Q: Which surface of the target does this nanobody cover?

A: The target is a tyrosine-type recombinase/integrase from Microcoleaceae, possibly a single domain of it. The nanobody covers a patch of helices and their adjoining loops, where small side chains and exposed backbone lie beside polar and basic residues. Every structure and binding outcome here is a prediction from a computed interface, not a measurement.

Q: Here is the target sequence: MVNCRGGRLTNLELRDREYLLESEITRLLTATKANKDSFLATRNYLIILLSYRHGLRISELIGLKWEQVELEEARIHIKRLKGSNSGVHPMAADECRYCSKLRSRQPTKSPWIFTSRTGLALTRDGVTKALAAVCAIAKLEIPFHHHMLRHSCGYALAAKGTDTRLIQEYLGHREIKHTVVYTALDPARFKTLWEK

And here is the starting nanobody: QVQLQESGGGLVQAGGSLRLSCTYSGQTSSIIFLGWFRQAPGKERETVATIAVVSGATQYADAVKGRFTISRDNAKDTVYLEMNSLKPEDTAVYYCASIRLGRSSELKYNWGQGTQVTVSS

In silico complex, binder last:
């Protein structure tokens, strides 16, 4: 694990925090705008934004396809890894706007949302390299890697006092106890999670 | 690792009140929620109430809303459950738990040993 400056962290620094504060997310998002290539800037912004807002693992992120996004209804269909529950999440206005921007700026048509300039789906290494470049500009005080964005989602929802069952459902985890009556997953239940 | 110890259970008449206490210790910096859960014989363990560590926001099961109150004393590392207007249906072993996020961002629970609450009619 490396920090945004590319150096190794001490053992104490590695143990301090494994999630980002909202202000640190904002610093990463702002740092993407330093890229002079508008496609890459928009792509890297959306990588961070969607991973954070929807608690995406890197494998879930790189597999995202445009068919999963319903911009007119402001919904995204999240396909989770085997062993986790897939679901439908509402999208905020900024997420919809950046999806539209990215689609218009992609130099090559592709079914995947996150691609290289040639239209190939990004690999895990491709995401890691893109985010390392952003991290070098953002100069966060703690290490950053993509995994932390999903952790940051969970911590942000918990900090707001979101119902623990709703957090589990949103992140795609199965309920540990069956005492909660399962209602059909309804994206409207998630609608207010990221509102002020 | 977090250790939790409940106290305050007992036998009470319907309509009565009890206050449960739970002290917690150990690696507490990672806790995101504290909560009370209960398990009646032959039934699965269910959430009663939770409190978010950062905001102090509380959540309650529908069956206990307006009757039970969760609170926390940070100075004593103690979480409480005030139970009023108790009903025979509230009879259960009550467990305190701490909740953290695991490596896959799943909710991980550490449980106390439980305290029996019995509400007679």
């Amino acid at each position: 694990m490396v920090n945004c400056r590319g150096g190794r962290l001490t053992n104490l620094e590695l143990r301090d925090r494994e999630y980002l504060l909202e202000s640190e997310i904002t610093r990463l998002l702002t740092a993407t705008k330093a890229n002079k290539d508008s496609f890459l800037a928009t792509r890297n912004y959306l990588i961070i934004l969607l991973s954070y807002r929807h608690g995406l693992r890197i494998s879930e992120l790189i597999g995202l396809k445009w068919e999963q996004v319903e911009l007119e209804e402001a919904r995204i269909h999240i396909k989770r890894l085997k062993g986790s529950n897939s679901g439908v999440h509402p999208m905020a206005a900024d997420e919809c706007r950046y999806c539209s921007k990215l689609r218009s700026r992609q130099p090559t048509k592709s079914p995947w949302i996150f691609t290289s300039r040639t239209g190939l789906a990004l690999t895990r290494d491709g995401v890691t390299k893109a985010l390392a470049a952003v991290c070098a500009i953002a100069k966060l005080e703690i290490p950053f890697h993509h995994h932390m964005l999903r952790h940051s989602c969970g911590y942000a929802l918990a900090a707001k006092g979101t119902d623990t069952r709703l957090i589990q459902e949103y992140l795609g985890h199965r309920e540990i106890k069956h005492t909660v009556v399962y209602t059909a997953l309804d994206p409207a239940r998630f609608k207010t999670l990221w509102e002020k | 690792q977090v250790q939790l110890q409940e106290s305050g259970g007992g036998l009470v008449q319907a309509g009565g009140s009890l206050r449960l206490s739970c002290t917690y210790s150990g690696q507490t910096s990672s806790i995101i929620f504290l909560g009370w859960f209960r398990q009646a014989p032959g039934k699965e363990r269910e959430t009663v109430a939770t409190i978010a560590v950062v905001s102090g926001a509380t959540q309650y099961a529908d069956a206990v809303k307006g009757r039970f109150t969760i609170s926390r004393d940070n100075a004593k590392d103690t979480v409480y459950l005030e139970m009023n207007s108790l009903k025979p249906e509230d009879t259960a072993v009550y467990y305190c738990a701490s909740i953290r996020l695991g490596r896959s961002s799943e909710l991980k629970y550490n449980w106390g040993q439980g305290t029996q609450v019995t509400v007679s009619s």

How are the substitutions compared?

A: Each step alters the template, meaning the best binder so far, and is judged against it. Numbering is sequential along each chain and follows no antibody scheme.

Q: Step 1 combines Q59L in CDR2 with L101R in CDR3. Binder Gln59 rests against target Asp163, and binder Leu101 against target His151, Gly154 and Tyr155. What happens?

A: The pair is predicted to be strongly deleterious, and the starting design remains the template. No reliable binding geometry emerges, so the new contacts are unknown. A charged arginine may fit poorly where leucine lies against a helix, but either substitution could be responsible.

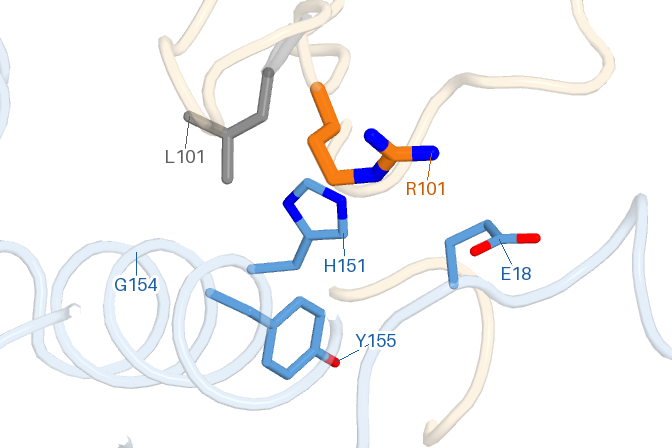
L101R is shown near target Glu18, His151, Gly154 and Tyr155, with the old side chain gray, the new one orange and target residues blue. Here and below, any dashes link polar atoms that lie close in one sampled model; the text follows the consensus of the predictions, so the two can differ.

Q: Step 2 is S104D in CDR3, where the serine's backbone hydrogen-bonds to target Arg150 and His173. How does it fare?

A: It is predicted to be beneficial and becomes the template. The aspartate keeps both backbone bonds, leans on target His173 and forms salt bridges with target Arg57 and Arg150. Placing a negative charge beside these arginines probably explains the gain.

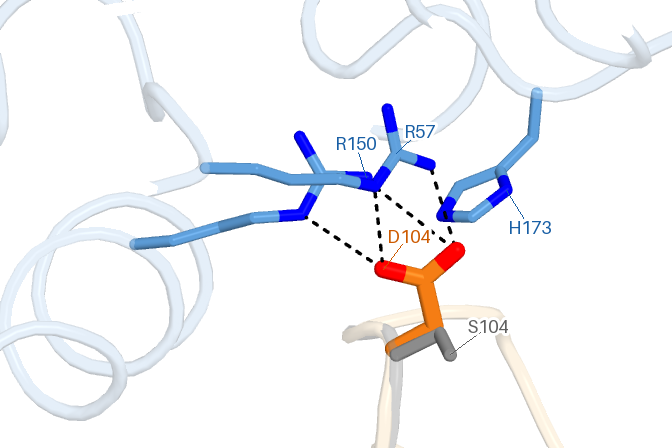
S104D is shown with target Arg57, Arg150 and His173.

Q: Step 3 pairs Q59R with Y109I in CDR3. Binder Gln59 touches target Asp163 and bonds to the backbone of target Gly161, while binder Tyr109 has no lasting contact. What is the result?

A: A predicted loss, so neither is kept. The arginine preserves the glutamine's contacts and reaches target Tyr182, and the isoleucine meets target His178. These added contacts do not explain the decline.

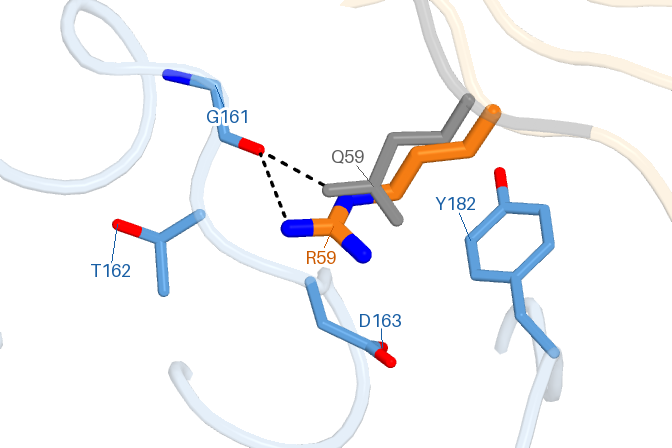
Q59R is shown with target Gly161, Asp163 and Tyr182.

Q: Step 4 makes Y109L alone, replacing that same tyrosine without a stable partner. What follows?

A: The design is predicted to bind far worse and is dropped. The leucine finds no stable partner either, but the binder shifts. Its Gly102 loses a backbone bond to target His151, while its Leu101 gains contact there and its Arg103 backbone bonds to target His147. The tyrosine may support the shape of CDR3.

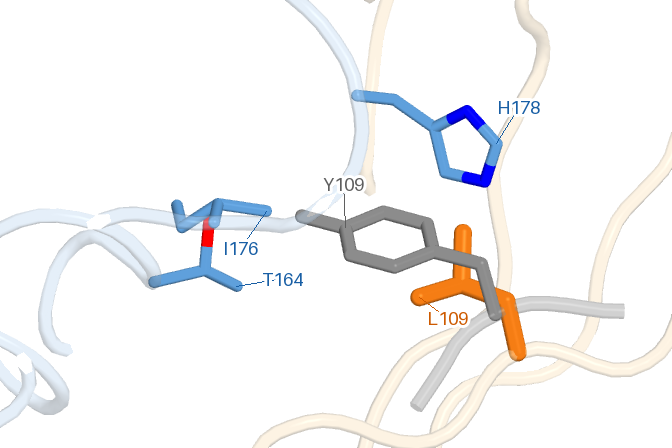
Y109L is shown with target Thr164, Ile176 and His178.

Q: Step 5 is F33S in CDR1. The phenylalanine covers target Ala158, Gly161, Thr164 and Ile167. How does serine compare?

A: It is predicted to be neutral, and the template stays. The serine makes no persistent contact, and the binder resettles, losing hydrogen bonds from its Ser55 and Ser105. New bonds may compensate: binder Gln59 to target Asp163, and the binder's Leu101 backbone to target His151 and Tyr155.

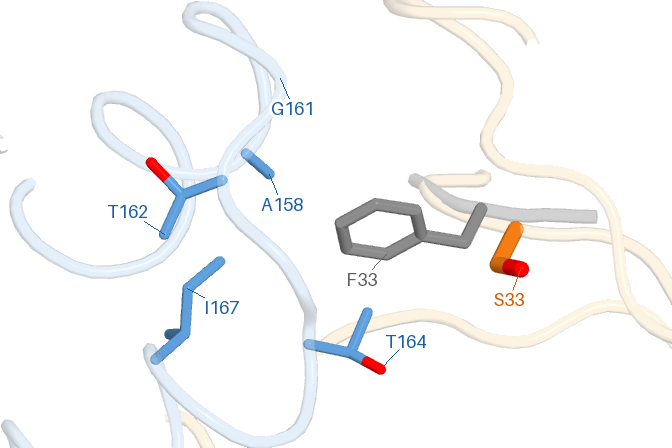
F33S is shown with target Ala158, Gly161, Thr164 and Ile167.

Q: Step 6 joins I32Y in CDR1 with Y109H. Binder Ile32 sits on target Tyr155 and Ala158, and binder Tyr109 has no regular partner. What is predicted?

A: The pair is predicted to be deleterious and is discarded. The new tyrosine touches target Tyr19 and Tyr155, and the histidine touches target Thr164. The binder moves, its Phe33 sliding off target Thr164 and Ile167. Extra bulk at position 32 or the missing tyrosine at 109 could cause this.

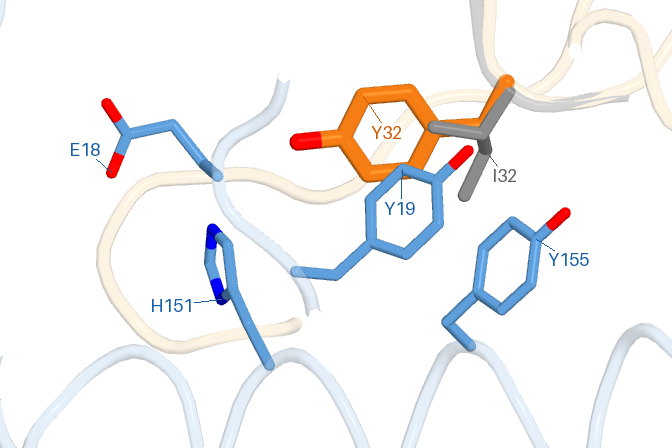
I32Y is shown with target Tyr19 and Tyr155, the old binder overlaid on the new pose.

Q: Step 7 makes D104E and L107N in CDR3. Binder Asp104 bridges target Arg57 and Arg150, while binder Leu107 lies against target Thr164 and Gln168, with a backbone bond to the latter. How does that go?

A: It gives a large predicted loss, leaving the template unchanged. In a shifted pose, the glutamate keeps a salt bridge only to target Arg57 and loses target His173. The asparagine retains only packing against target Gln168. The longer acid may fit poorly and the asparagine may cover too little, but their effects cannot be separated.

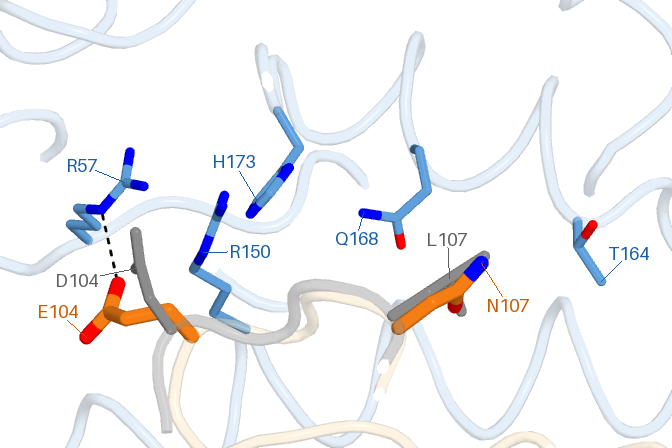
D104E and L107N are shown with target Arg57, Arg150, Thr164, Gln168 and His173.

Q: Step 8 is G102E, at a CDR3 glycine whose backbone bonds to target His151. What does a side chain do here?

A: Binding is predicted to be worse, so glycine stays. The bond survives, but the binder repositions and its Asp104 loses hold of target His173. Glycine probably permits a loop shape that glutamate disturbs.

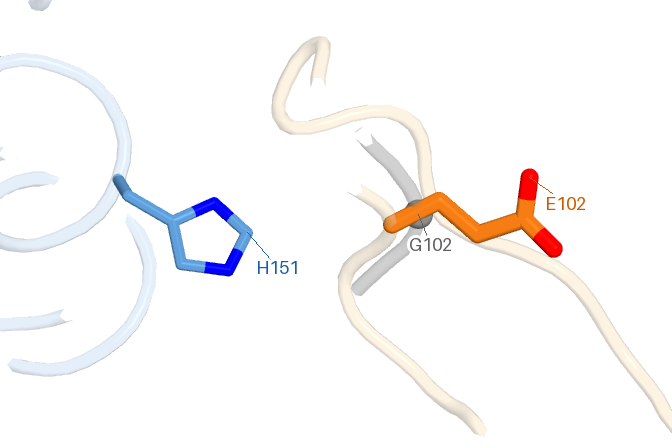
G102E is shown with target His151.

Q: In step 9, I99Y replaces a CDR3 isoleucine that only grazes target Thr164. What comes of it?

A: A predicted loss, and the substitution is set aside. The tyrosine also just brushes that threonine, while binder Ile32 leaves target Ala158 and binder Phe33 leaves target Thr164 and Ile167. The larger ring may crowd neighboring binder residues and so alter the pose.

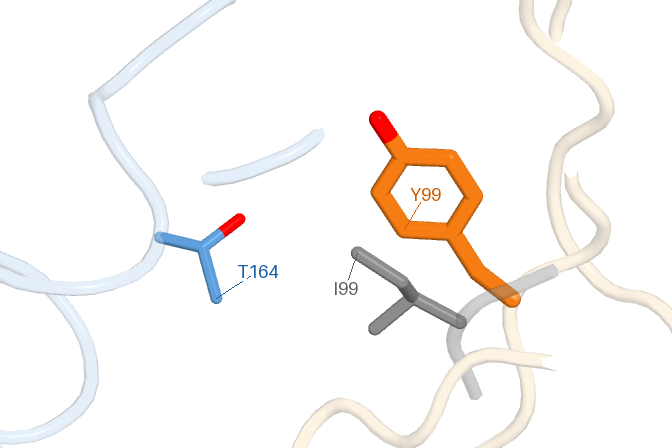
I99Y is shown with target Thr164.

Q: Step 10 combines S29Y in CDR1 with S105A in CDR3. Binder Ser29 has no consistent contact, and the backbone of binder Ser105 bonds to target Gln168 and His173. What is the verdict?

A: The design is predicted to bind better, and both substitutions enter the template. The tyrosine rests on target Arg15 and the alanine on target Arg150. Each may offer nonpolar surface to an arginine's long side chain, though neither can be credited alone.

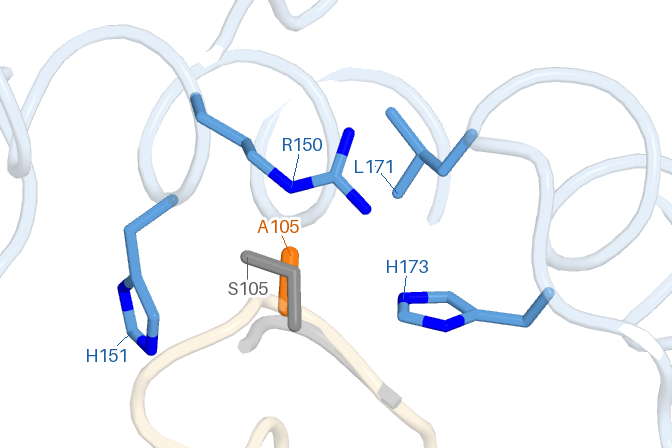
S105A is shown with target Arg150, His151, Leu171 and His173.

Q: Step 11 is F33Y with L107P. Binder Phe33 still covers the patch around target Ala158 and Ile167, and binder Leu107 meets target Thr164 and Gln168. How do they fare?

A: Together they are predicted to be strongly deleterious and are not kept. The tyrosine bonds to the backbone of target Thr162 but loses target Gly161 and Ile167. The proline touches only target Gln168, without the backbone bond. Proline's rigidity and lack of an amide hydrogen are plausible causes, although the tyrosine may contribute.

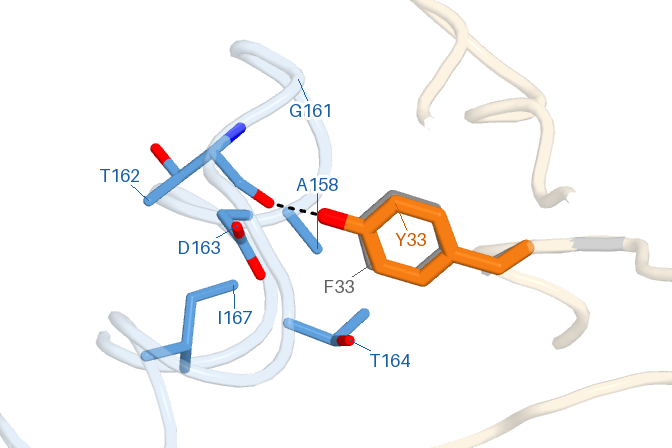
F33Y is shown with target Ala158, Thr162, Thr164 and Ile167.

Q: Step 12 pairs F33Q with D104S, replacing the ring on that same patch and the aspartate between target Arg57 and Arg150. What happens?

A: The predicted loss is large, and the template stands. The glutamine bonds to the backbone of target Ala158 and Thr162, but the serine hardly reaches target Arg150 and His173. Since removing the ring alone is neutral in step 5, the missing salt bridges are the likelier cause.

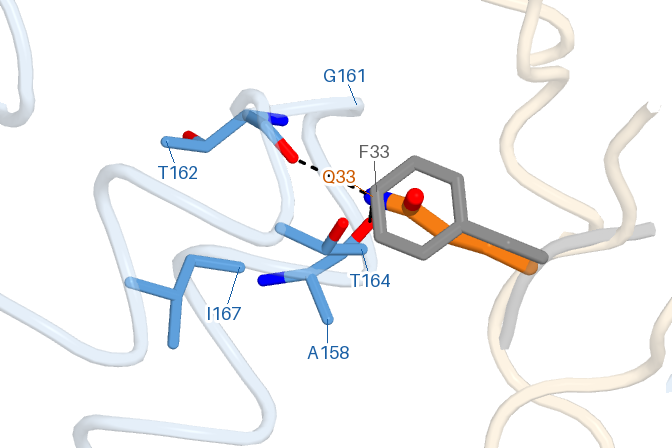
F33Q is shown with target Ala158, Thr162 and Thr164.

Q: Step 13 makes D104Q alone, changing the acid that engages those arginines and target His173 to an amide. How does it compare?

A: It is predicted to bind worse, so aspartate remains. The glutamine keeps only a backbone bond to target Arg150. New contacts elsewhere, with target Cys4 and Arg5, apparently cannot make up for the lost charge pairing.

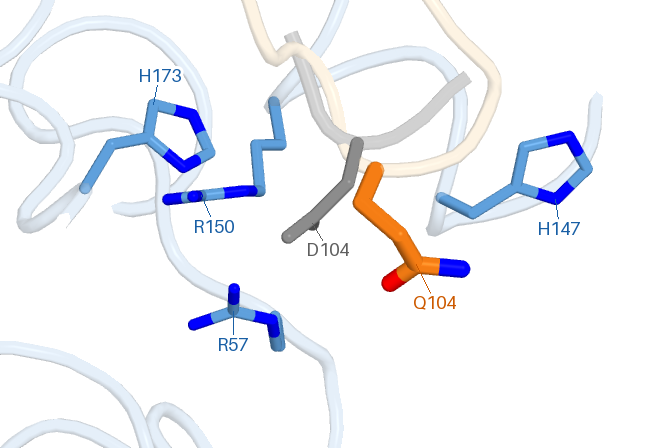
D104Q is shown with target Arg57, His147, Arg150 and His173.

Q: Step 14 brings Y29H and L107Q. Binder Tyr29 touches target Arg15, and binder Leu107 touches target Thr164 and Gln168. What is the outcome?

A: Predicted binding is about the same, and neither is adopted. The histidine has no lasting contact. The glutamine lies against both of leucine's partners and bonds to the backbone of target Thr164, suggesting that a polar side chain can serve here if it covers the same ground.

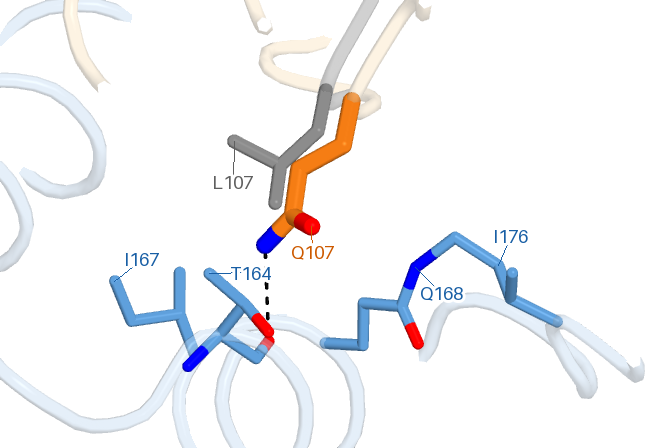
L107Q is shown with target Thr164, Ile167, Gln168 and Ile176.

Q: Step 15 changes CDR3 neighbors with A105G and E106S. Binder Ala105 contacts target Arg150, while binder Glu106 leans on target His173 and bonds to it through the backbone. What follows?

A: A large predicted loss, so both are dropped. The glycine makes a backbone bond to target Gln168 and the serine keeps the one to target His173, but both packing contacts disappear. Binder Phe33 and Ser55 also lose contacts. Smaller side chains and a more flexible loop may loosen the fit.

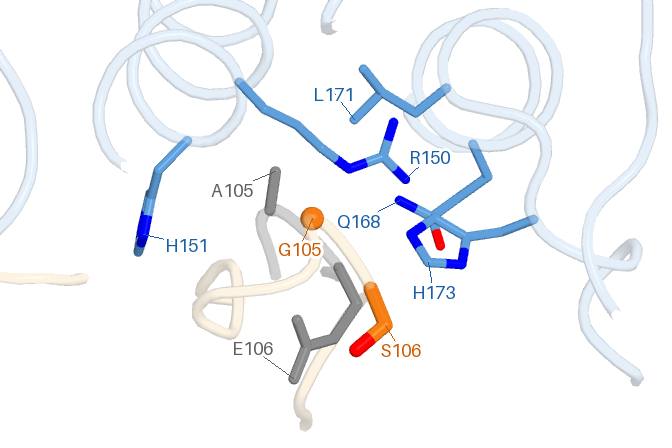
A105G and E106S are shown with target Arg150, Gln168 and His173.

Q: Step 16 combines I99L and L107T. Binder Ile99 skims target Thr164, and binder Leu107 rests on target Thr164 and Gln168. What is predicted?

A: The design is predicted to bind far worse and is discarded. It has no dependable modeled pose, so contacts cannot explain the result. Both substitutions change branching near the backbone, which might reshape CDR3.

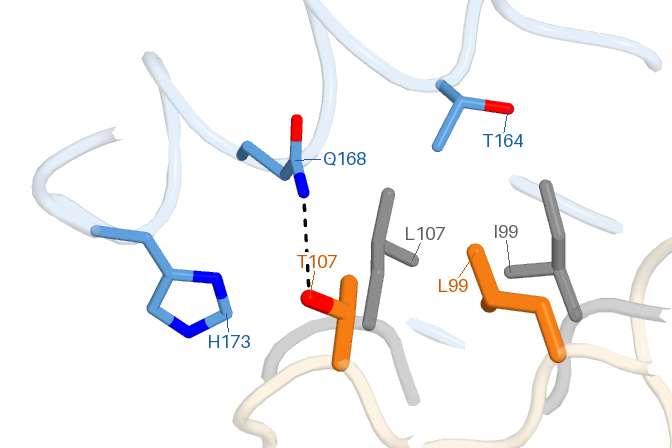
L107T and I99L are shown with target Thr164, Gln168 and His173.

Q: Step 17 pairs I32M with G56D in CDR2. Binder Ile32 contacts target Tyr155 and Ala158, and binder Gly56 has no stable partner. How does this go?

A: The pair is predicted to be beneficial and joins the template. The methionine keeps the isoleucine's partners, and the aspartate makes no persistent contact. As the binder shifts, its Ser30 backbone bonds to target Tyr155, its Val54 reaches target Tyr19 and its Ser55 settles on target Ala159, though its Phe33 leaves target Gly161. Flexible methionine may allow this seating, but the aspartate could also matter.

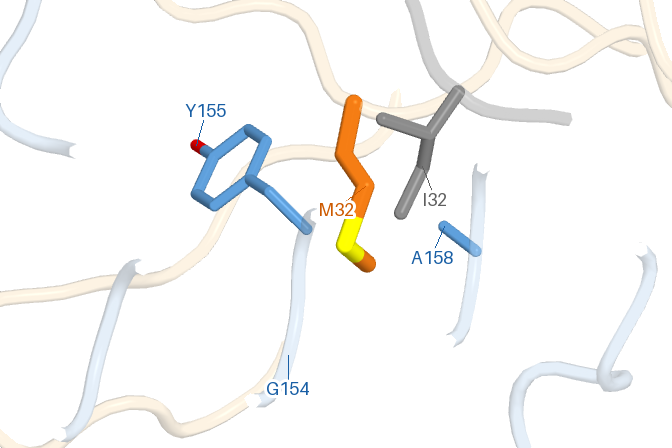
I32M is shown with target Gly154, Tyr155 and Ala158.

Q: Step 18 is F33N with S55R in CDR2. Binder Phe33 touches target Ala158, Thr164 and Ile167, and binder Ser55 sits on target Ala159, bonding to its backbone. What results?

A: The combination is predicted to be neutral, so the template is unchanged. The asparagine only brushes target Ala158 and Thr164. The arginine forms a salt bridge with target Glu22 but approaches the positive charge of target Lys160, and binder Val54 loses target Tyr19. These effects may cancel.

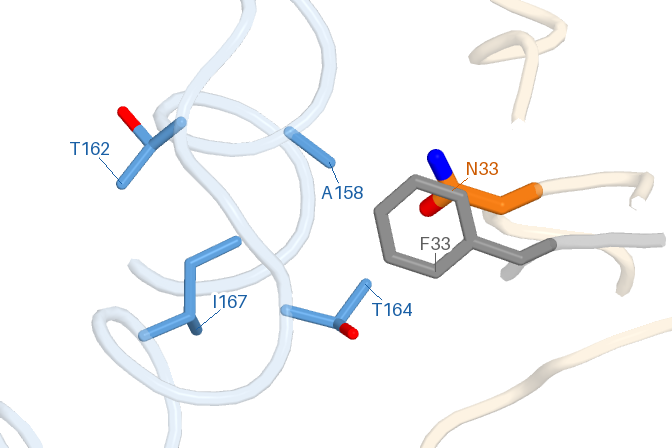
F33N is shown with target Ala158, Thr162, Thr164 and Ile167.

Q: Which design is best overall?

A: The template from step 17, carrying S29Y, I32M, G56D, S104D and S105A. It is predicted to bind far better than the start, with a confidently modeled interface. Its sequence is: QVQLQESGGGLVQAGGSLRLSCTYSGQTYSIMFLGWFRQAPGKERETVATIAVVSDATQYADAVKGRFTISRDNAKDTVYLEMNSLKPEDTAVYYCASIRLGRDAELKYNWGQGTQVTVSS

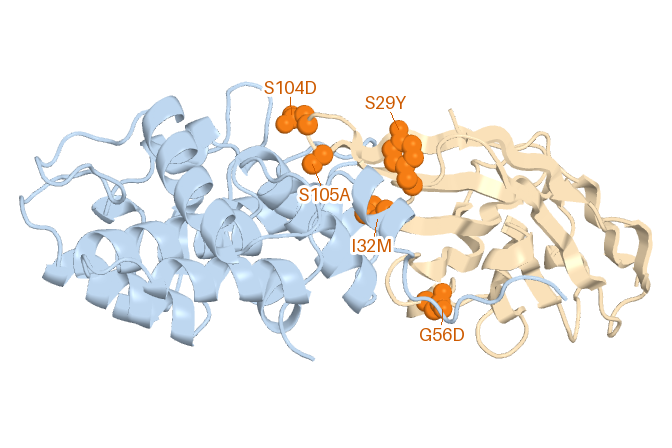
The whole final complex is shown with the target pale blue, the binder pale orange and side chains that differ from the start as orange spheres.

Q: What does this target want from a binder?

A: The predictions most clearly favor aspartate at binder position 104, pairing with target Arg57 and Arg150. Around it, CDR3 makes backbone bonds to target Arg150, His151, Tyr155, Gln168 and His173. The favored loop has leucine against the helix at 101, glycine at 102, alanine at 105 and glutamate against target His173 at 106. Position 107 seems to need a side chain covering target Thr164 and Gln168, as leucine or glutamine does.

In CDR1 and CDR2, the favored design places methionine at 32 on target Tyr155 and Ala158, while binder Ser55 and Gln59 bond to exposed target backbone. Binder Tyr29 ends up against target Asp16. The substitutions at 29, 32, 56 and 105 are supported only in pairs, and the ring at 33 appears replaceable despite its broad contact.

The predictions disfavor removing the charge at binder position 104, glutamate at 102, tyrosine at 99 and replacing binder Tyr109, even though the last two positions scarcely meet the target. With less certainty, because the substitutions come in pairs, they also argue against arginine at 101, trimming 105 and 106, and asparagine, proline or threonine at 107.